# Side-chain swaps in an antibody Fv against the molybdopterin synthase sulfur carrier subunit

The target was a bacterial molybdopterin synthase sulfur carrier subunit.

Target sequence: MATIRIPSTMRTLTRNQADVVIPGATVREVLANLDASYPGIGSKLLDERGAVRRYVNVFLNEDDIRALSELDTPVQDSDRLTLIPAMAGG

Starting Fv, numbered sequentially along each chain: VH: QVQLVQSGAEVKKPGASVKVSCKGSGYDFTIFYIHWVRQAPGQRLEWIGEISPKYGKPKYNQKFKGRVTLTVDISASTAYMELSSLRSEDTAVYYCARDDDSYALPIWGQGTLVTVSS VL: DVVMTQSPLSLPVTPGEPASISCRSSQSLLSSRNKNLLNWYLQKPGQSPQLLIYGASNRASGVPDRFSGSGSGTDFTLKISRVEAEDVGVYYCMQSLQTPYTFGQGTKVEIK

Predicted structure:
Amino acid sequence: MATIRIPSTMRTLTRNQADVVIPGATVREVLANLDASYPGIGSKLLDERGAVRRYVNVFLNEDDIRALSELDTPVQDSDRLTLIPAMAGG
Amino acid sequence: QVQLVQSGAEVKKPGASVKVSCKGSGYDFTIFYIHWVRQAPGQRLEWIGEISPKYGKPKYNQKFKGRVTLTVDISASTAYMELSSLRSEDTAVYYCARDDDSYALPIWGQGTLVTVSS
Amino acid sequence: DVVMTQSPLSLPVTPGEPASISCRSSQSLLSSRNKNLLNWYLQKPGQSPQLLIYGASNRASGVPDRFSGSGSGTDFTLKISRVEAEDVGVYYCMQSLQTPYTFGQGTKVEIK
């Protein structure tokens, strides 16, 4: 179980919750379970190939998962995910 | 405007190396990957590799057997492709391109002709 | 590697007439998100490739509506409803489902 911080721009998709608790052993599983629990949020987070969208950052605790193993990054019960929209290029 | 501007044409001998630059402007250089694609005369386009500018993590087409090195200088908003142990069949126009979330390559540099001749 | 096969390889056209280009992949280009990761480019003489269509059927910004893409899985088509003189060049399909990204052989469209 990991705690996920939902950005304000996506909170209508999570019934106005700023934090949600979602199971999963990897970031991939956590985001898949998040989308299953809150339909529609996956399309905001994942691109057409199922990777995290370029203009969305996912932090595992203090680290951007792009510096780790991306969606295969292991997640532990005390971990916190933070979803941060980034400005898209051009 | 979003654009990628590449370094000028190069003429090299077999066995040498070449380093092509690709300067991005008009967008946050760290958000999108830079891809490298080449086109030999009369041949199809061929993907060489990609690099994440923010984290400097390259991925390569195995065809190039470790002869290619992709790097980035974030402070200069510039990506580099170095191809070593050049052969005559490496004569091609080398392009850089920027991706997006659709995994298309919407933005291309002007191309850099690399000629390898004895 | 995913093999991309285009037909025809040469397509002489009369201005004002339609054109159609086929692209076939050696495996399905449908992602786990049910999106077809197939793209079309035009390379005009002496120029860099220009994105026309992404995701099999979506026109890129600034691309005229005479260009349309269709297809799914392994079979894709680019259509030009009325060819104009400025449409001459080589058209390429590209799959971006998996690395290495791979291109078709190209279809040279020219005015006859």

Binding was never measured; all structures and outcomes described here were computed predictions.

## Histidine in place of light Lys35

Light Lys35, which lay against target Glu48, was swapped for histidine. The mutant was predicted to bind about as well as the starting design, which remained the incumbent. Its pose was uncertain, so the histidine's contacts could not be assigned.

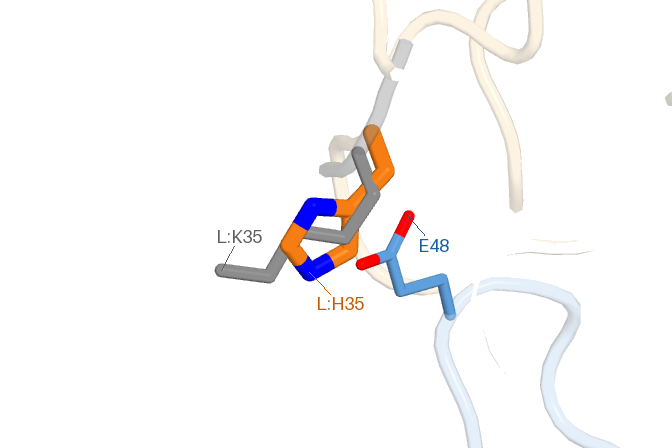
Histidine (orange) in place of light Lys35 (gray), with target Glu48 (blue). Here and below, any dashes link polar atoms that lie close in one sampled model; the text follows the consensus of the predictions, so the two can differ.

## Leucine in place of light Arg33

Leucine was tried in place of light Arg33, which touched target Glu48 and Gly50. Modelled binding dropped. No reliable pose emerged, leaving the structural cause open.

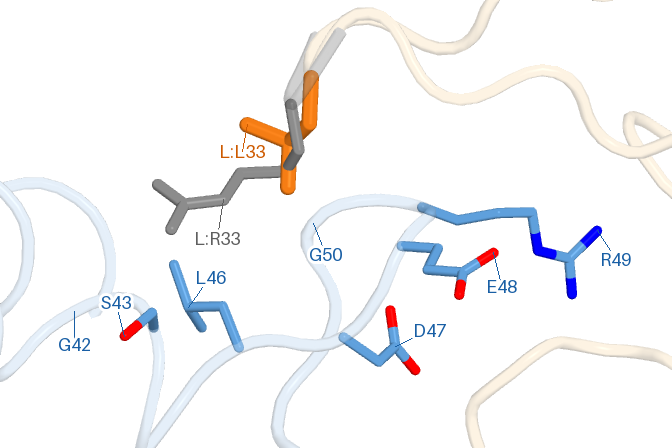
Leucine in place of light Arg33, with target residues including Glu48 and Gly50.

## Leucine, aspartate, glutamate and isoleucine in place of heavy Ile31, Tyr33, Asp101 and Tyr103

Before these swaps, heavy Ile31 touched target Arg54 and Met87, and heavy Tyr33 touched target Arg54. Heavy Asp101 paired with target Arg53 and hydrogen-bonded to the target Arg54 backbone, while heavy Tyr103 met target Asp47 and Arg49. The predicted comparison with the incumbent was roughly a tie, and the swaps were not kept.

Heavy Leu31 touched target Tyr55, and heavy Asp33 had no steady partner. Heavy Glu101 kept the salt bridge but lost both the backbone bond and the close approach to like-charged target Asp47. Heavy Ile103 touched only target Arg49, which lost its bond to light Ser96. Gains and losses may have cancelled.

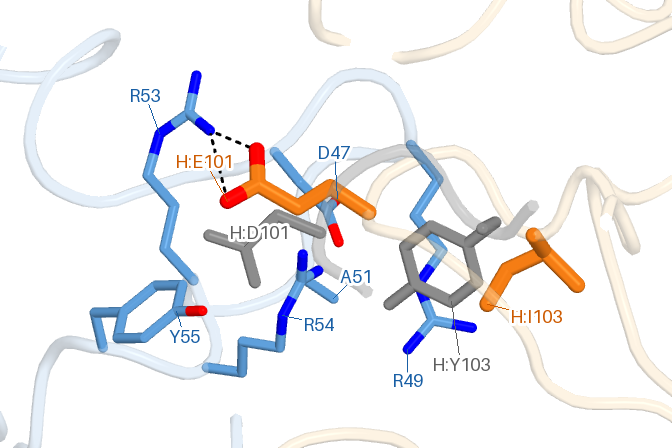
Glutamate and isoleucine in place of heavy Asp101 and Tyr103, with target Asp47, Arg49, Arg53 and Arg54.

## Histidine in place of heavy Tyr103

Heavy Tyr103 hydrogen-bonded to target Asp47 and rested against target Arg49. Predicted affinity following the swap to histidine turned out far higher, and this mutant became the incumbent.

Histidine hydrogen-bonded to both residues. Its compact ring can donate and accept hydrogen bonds at separate nitrogens, which probably suited this acid–base pair. Elsewhere, heavy Tyr33 gained a bond to target Glu70, and heavy Lys57 lost one to the target Arg66 backbone.

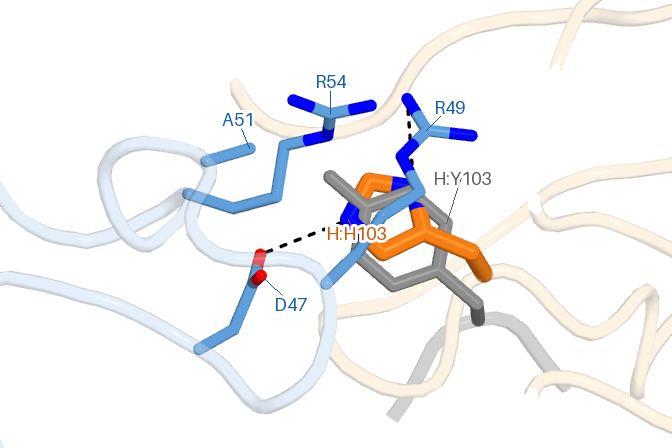
Histidine in place of heavy Tyr103, with target Asp47 and Arg49.

## Threonine, asparagine and glutamate in place of heavy Asp28, Tyr33 and Asp101, and glutamate in place of light Gln98

Heavy Asp28 grazed target Gly89 and Gly90, and heavy Tyr33 contacted target Arg54 and Glu70. Heavy Asp101 engaged target Arg53 and Arg54 but sat near target Asp47; light Gln98 had no steady partner. The model indicated that the swaps together strengthened the interface, and all were carried forward.

Heavy Glu101 held both arginines without crowding target Asp47, and heavy Lys54 gained a salt bridge to target Asp64. Heavy Thr28 and Asn33 made only marginal contact, light Glu98 made no lasting one, and heavy Ile31 left target Arg54. Better charge pairing may have helped, but no single swap could be credited.

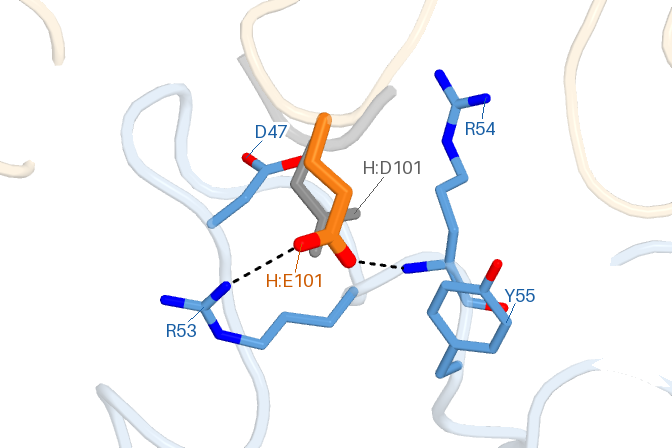
Glutamate in place of heavy Asp101, with target Asp47, Arg53 and Arg54.

## Threonine in place of heavy Ser102

Heavy Ser102 had no stable target contact. With threonine there, the binder was expected to track the incumbent closely, and serine stayed. The extra methyl group apparently found nothing to engage.

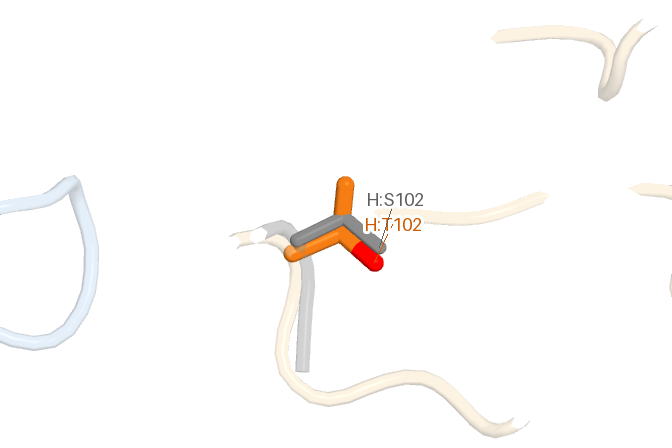
Threonine in place of heavy Ser102, with no target residue near enough to show.

## Alanine in place of light Thr99

Light Thr99 likewise lacked a steady partner. Alanine left predicted binding about equal to the incumbent's and was not adopted. It too stayed off the target, so trimming the side chain probably cost little.

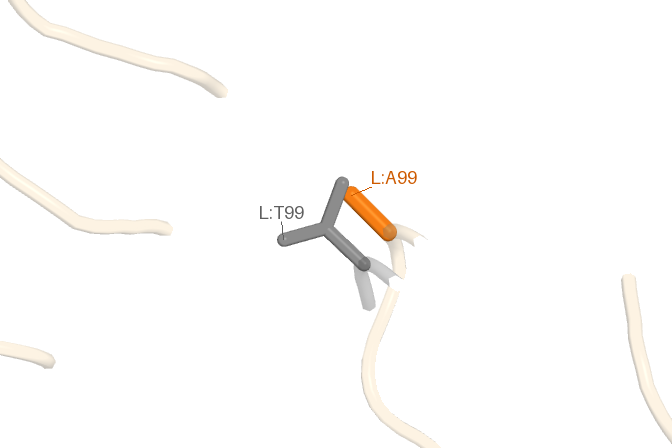
Alanine in place of light Thr99, with no target residue near enough to show.

## Tyrosine in place of heavy Phe32

Tyrosine was tried in place of heavy Phe32, which lay against target Arg54 and Tyr55. Binding fell in the model. The new ring touched only target Arg54, suggesting that the hydroxyl disturbed its fit against target Tyr55.

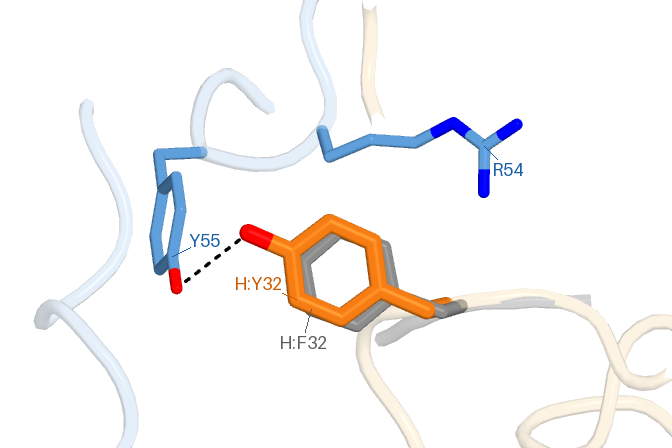
Tyrosine in place of heavy Phe32, with target Arg54 and Tyr55.

## Isoleucine in place of heavy Lys54

Heavy Lys54 formed a salt bridge with target Asp64. Against the isoleucine mutant, the predicted advantage went to the incumbent. Isoleucine made no steady contact, and the missing charge pair was the likely cost.

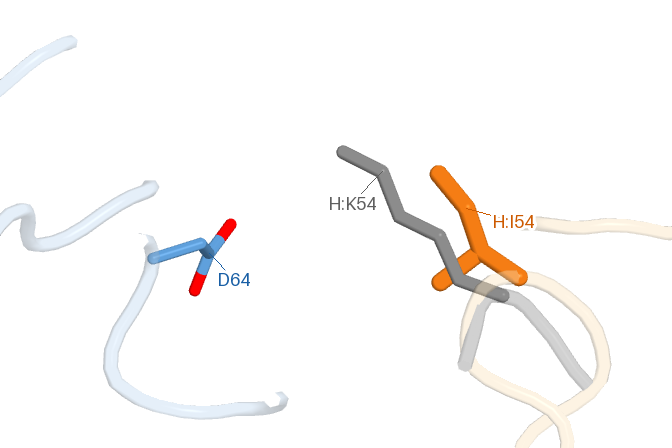
Isoleucine in place of heavy Lys54, with target Asp64.

## Tyrosines in place of heavy Phe32 and His103, and glutamine and leucine in place of light Glu98 and Thr99

Heavy Phe32 touched target Arg54 and Tyr55, heavy His103 bridged target Asp47 and Arg49, and neither light residue had a steady partner. Computed affinity after these swaps was far lower.

Heavy Tyr32 only grazed the target, heavy Tyr103 lacked the hydrogen bond to target Arg49, and the light positions stayed disengaged. Target Asp64 lost its salt bridge to heavy Lys54 and its packing with heavy Tyr55, while heavy Glu101 lost packing against target Arg53. The heavy swaps seemed the likelier causes, as heavy Tyr32 had already been unfavorable alone.

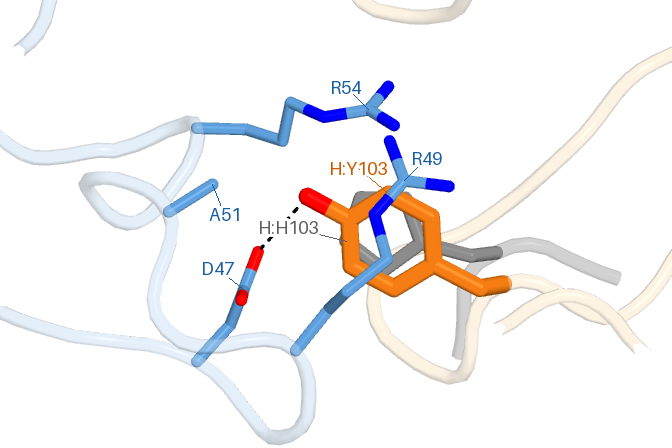
Tyrosine in place of heavy His103, with target Asp47 and Arg49.

## Leucine in place of heavy Tyr55

Heavy Tyr55 hydrogen-bonded to target Asp64 and lay across target Asp64, Arg66 and Ala67. According to the model, leucine greatly weakened the interface.

Leucine reached only target Arg66, and a new salt bridge from heavy Lys59 to target Glu70 did not compensate. The site probably relied on tyrosine's broad ring and hydroxyl.

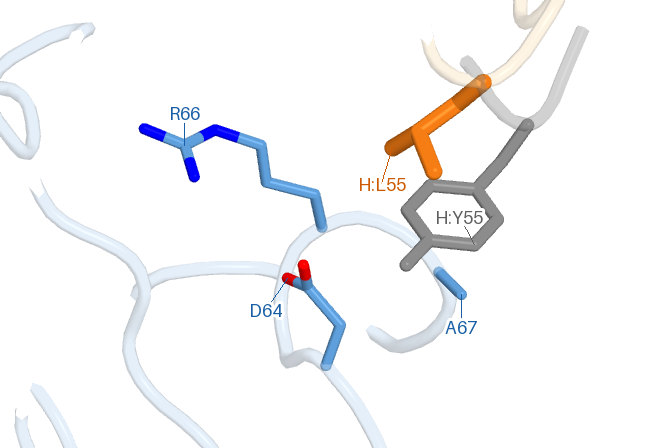
Leucine in place of heavy Tyr55, with target Asp64, Arg66 and Ala67.

## Methionine in place of heavy Ser52

Heavy Ser52 made no lasting target contact. With methionine there, the binder was predicted to outbind the incumbent, and it took over that role.

Methionine settled against target Arg66, and heavy Lys57 gained a salt bridge to target Glu70. The longer, flexible side chain likely spanned a gap that serine could not.

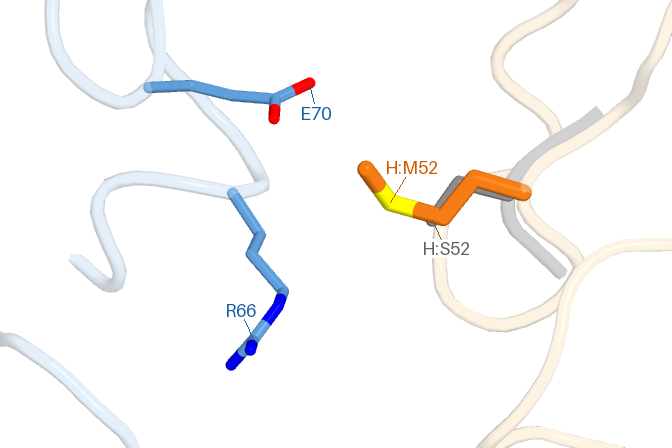
Methionine in place of heavy Ser52, with target Arg66 and Glu70.

## Aspartate, arginine and tyrosine in place of heavy Asn33, Lys54 and His103, and leucine in place of light Thr99

Heavy Asn33 brushed target Arg54, heavy Lys54 paired with target Asp64, and heavy His103 bonded to target Asp47 and Arg49; light Thr99 had no steady partner. Together, the swaps rendered the binder far less potent in the prediction.

Heavy Arg54 kept the salt bridge and bonded to target Asn57, but approached like-charged target Arg66. Heavy Tyr103 lost the bond to target Arg49, which also lost packing with light Ser31, and heavy Glu101 neared target Asp47. Contacts at the other swapped positions were unchanged. Repulsion may have compounded the lost bond, though the contributions were not separated.

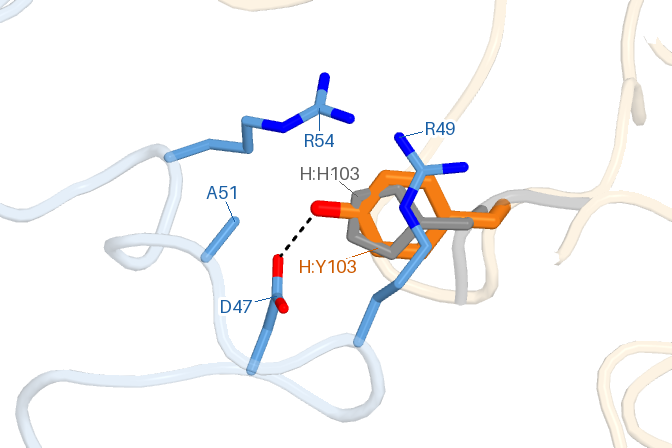
Tyrosine in place of heavy His103, with target Asp47 and Arg49.

## Tyrosine in place of heavy His103

Heavy His103, hydrogen-bonded to target Asp47 and Arg49, was returned to tyrosine on its own. Predicted binding dropped.

Again, target Arg49 lost that hydrogen bond and its packing with light Ser31, and heavy Glu101 sat close to target Asp47. This supported the inference that histidine's advantage lay in bonding to both partners.

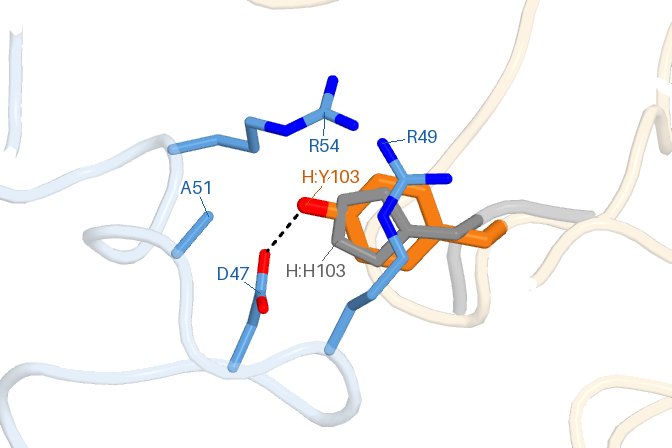
Tyrosine in place of heavy His103, with target Asp47, Arg49, Ala51 and Arg54.

## Glutamate in place of light Arg33

In the incumbent, light Arg33 formed a salt bridge with target Asp35 and touched target Glu48 and Gly50. The incumbent held the computed advantage over the glutamate mutant.

Glutamate kept the packing but not the salt bridge. Since leucine had also fared worse, this acidic patch appeared to prefer a positive charge.

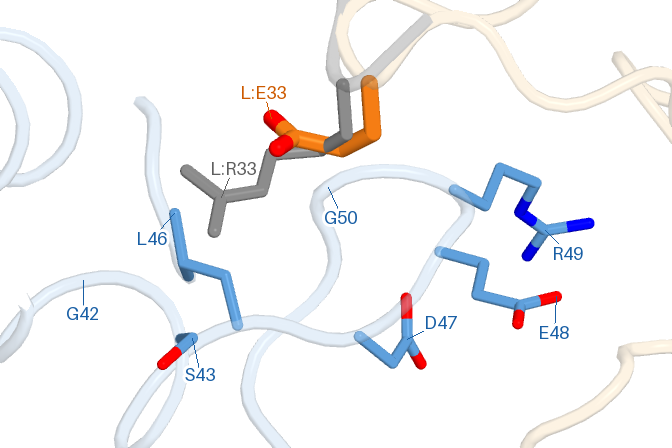
Glutamate in place of light Arg33, with target residues including Glu48 and Gly50.

## Asparagine in place of heavy Ile31

Heavy Ile31 rested on target Tyr55. Modelled affinity with asparagine there turned out far lower.

Asparagine touched target Gly89 instead, heavy Phe32 came off target Arg54, and heavy Lys54 lost its salt bridge to target Asp64. Removing a hydrophobic anchor may have loosened the neighboring contacts.

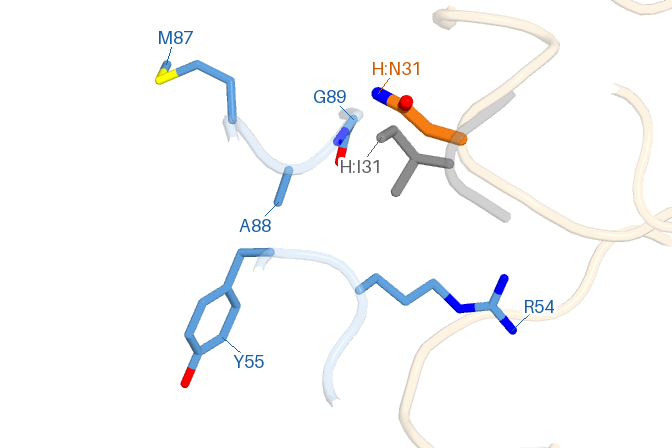
Asparagine in place of heavy Ile31, with target Arg54, Tyr55 and Gly89.

## Glutamate in place of heavy Phe32

Heavy Phe32 lay against target Arg54 and Tyr55. The model indicated that glutamate weakened the interface severely.

Glutamate only skimmed both residues, and the salt bridge from heavy Lys54 to target Asp64 disappeared. Even beside an arginine, a well-fitted nonpolar ring seemed more valuable than an opposite charge.

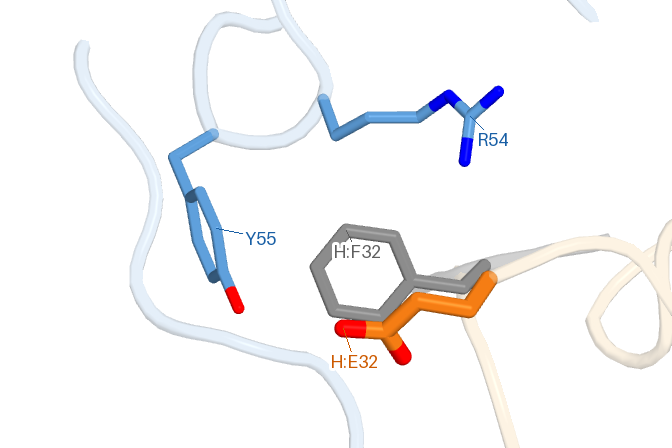
Glutamate in place of heavy Phe32, with target Arg54 and Tyr55.

## The final design and the target's preferences

The best design was the mutant that introduced heavy Met52. It also carried heavy Thr28, Asn33, Glu101 and His103 and light Glu98. It was predicted to bind far better than the start, with a confidently modelled interface.

Final sequence: VH: QVQLVQSGAEVKKPGASVKVSCKGSGYTFTIFNIHWVRQAPGQRLEWIGEIMPKYGKPKYNQKFKGRVTLTVDISASTAYMELSSLRSEDTAVYYCARDDESHALPIWGQGTLVTVSS VL: DVVMTQSPLSLPVTPGEPASISCRSSQSLLSSRNKNLLNWYLQKPGQSPQLLIYGASNRASGVPDRFSGSGSGTDFTLKISRVEAEDVGVYYCMQSLETPYTFGQGTKVEIK

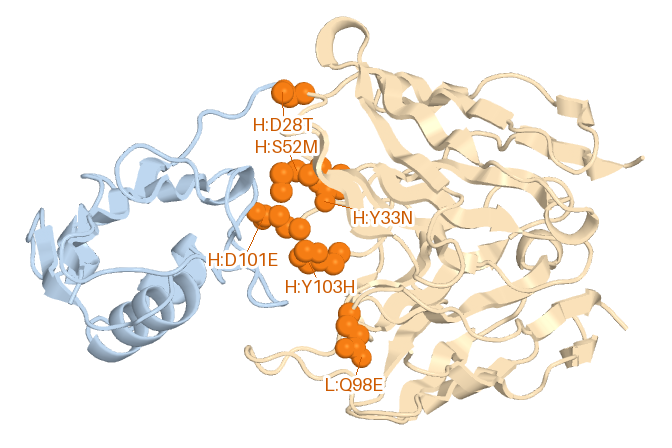
The final complex, with the target pale blue, the binder pale orange and side chains that differ from the start as orange spheres.

The predictions favored histidine at heavy 103, bonding to both target Asp47 and Arg49, and nonpolar heavy Ile31 and Phe32 against target Tyr55. Around target Asp64 and Arg66, they favored a long, flexible methionine at heavy 52, a positive lysine at heavy 54 and tyrosine's ring and hydroxyl at heavy 55. Arginine at light 33 suited the acidic patch at target Asp35 and Glu48. Acidic heavy Asp99 and Glu101 paired with target Arg54 and Arg53, respectively, though neither was tested alone.

The predictions disfavored tyrosine at heavy 103, more polar residues at heavy 31 or 32, leucine at heavy 55, and loss of positive charge at heavy 54 or light 33. Small swaps at heavy 102 and light 99, which stayed off the target, offered no predicted gain.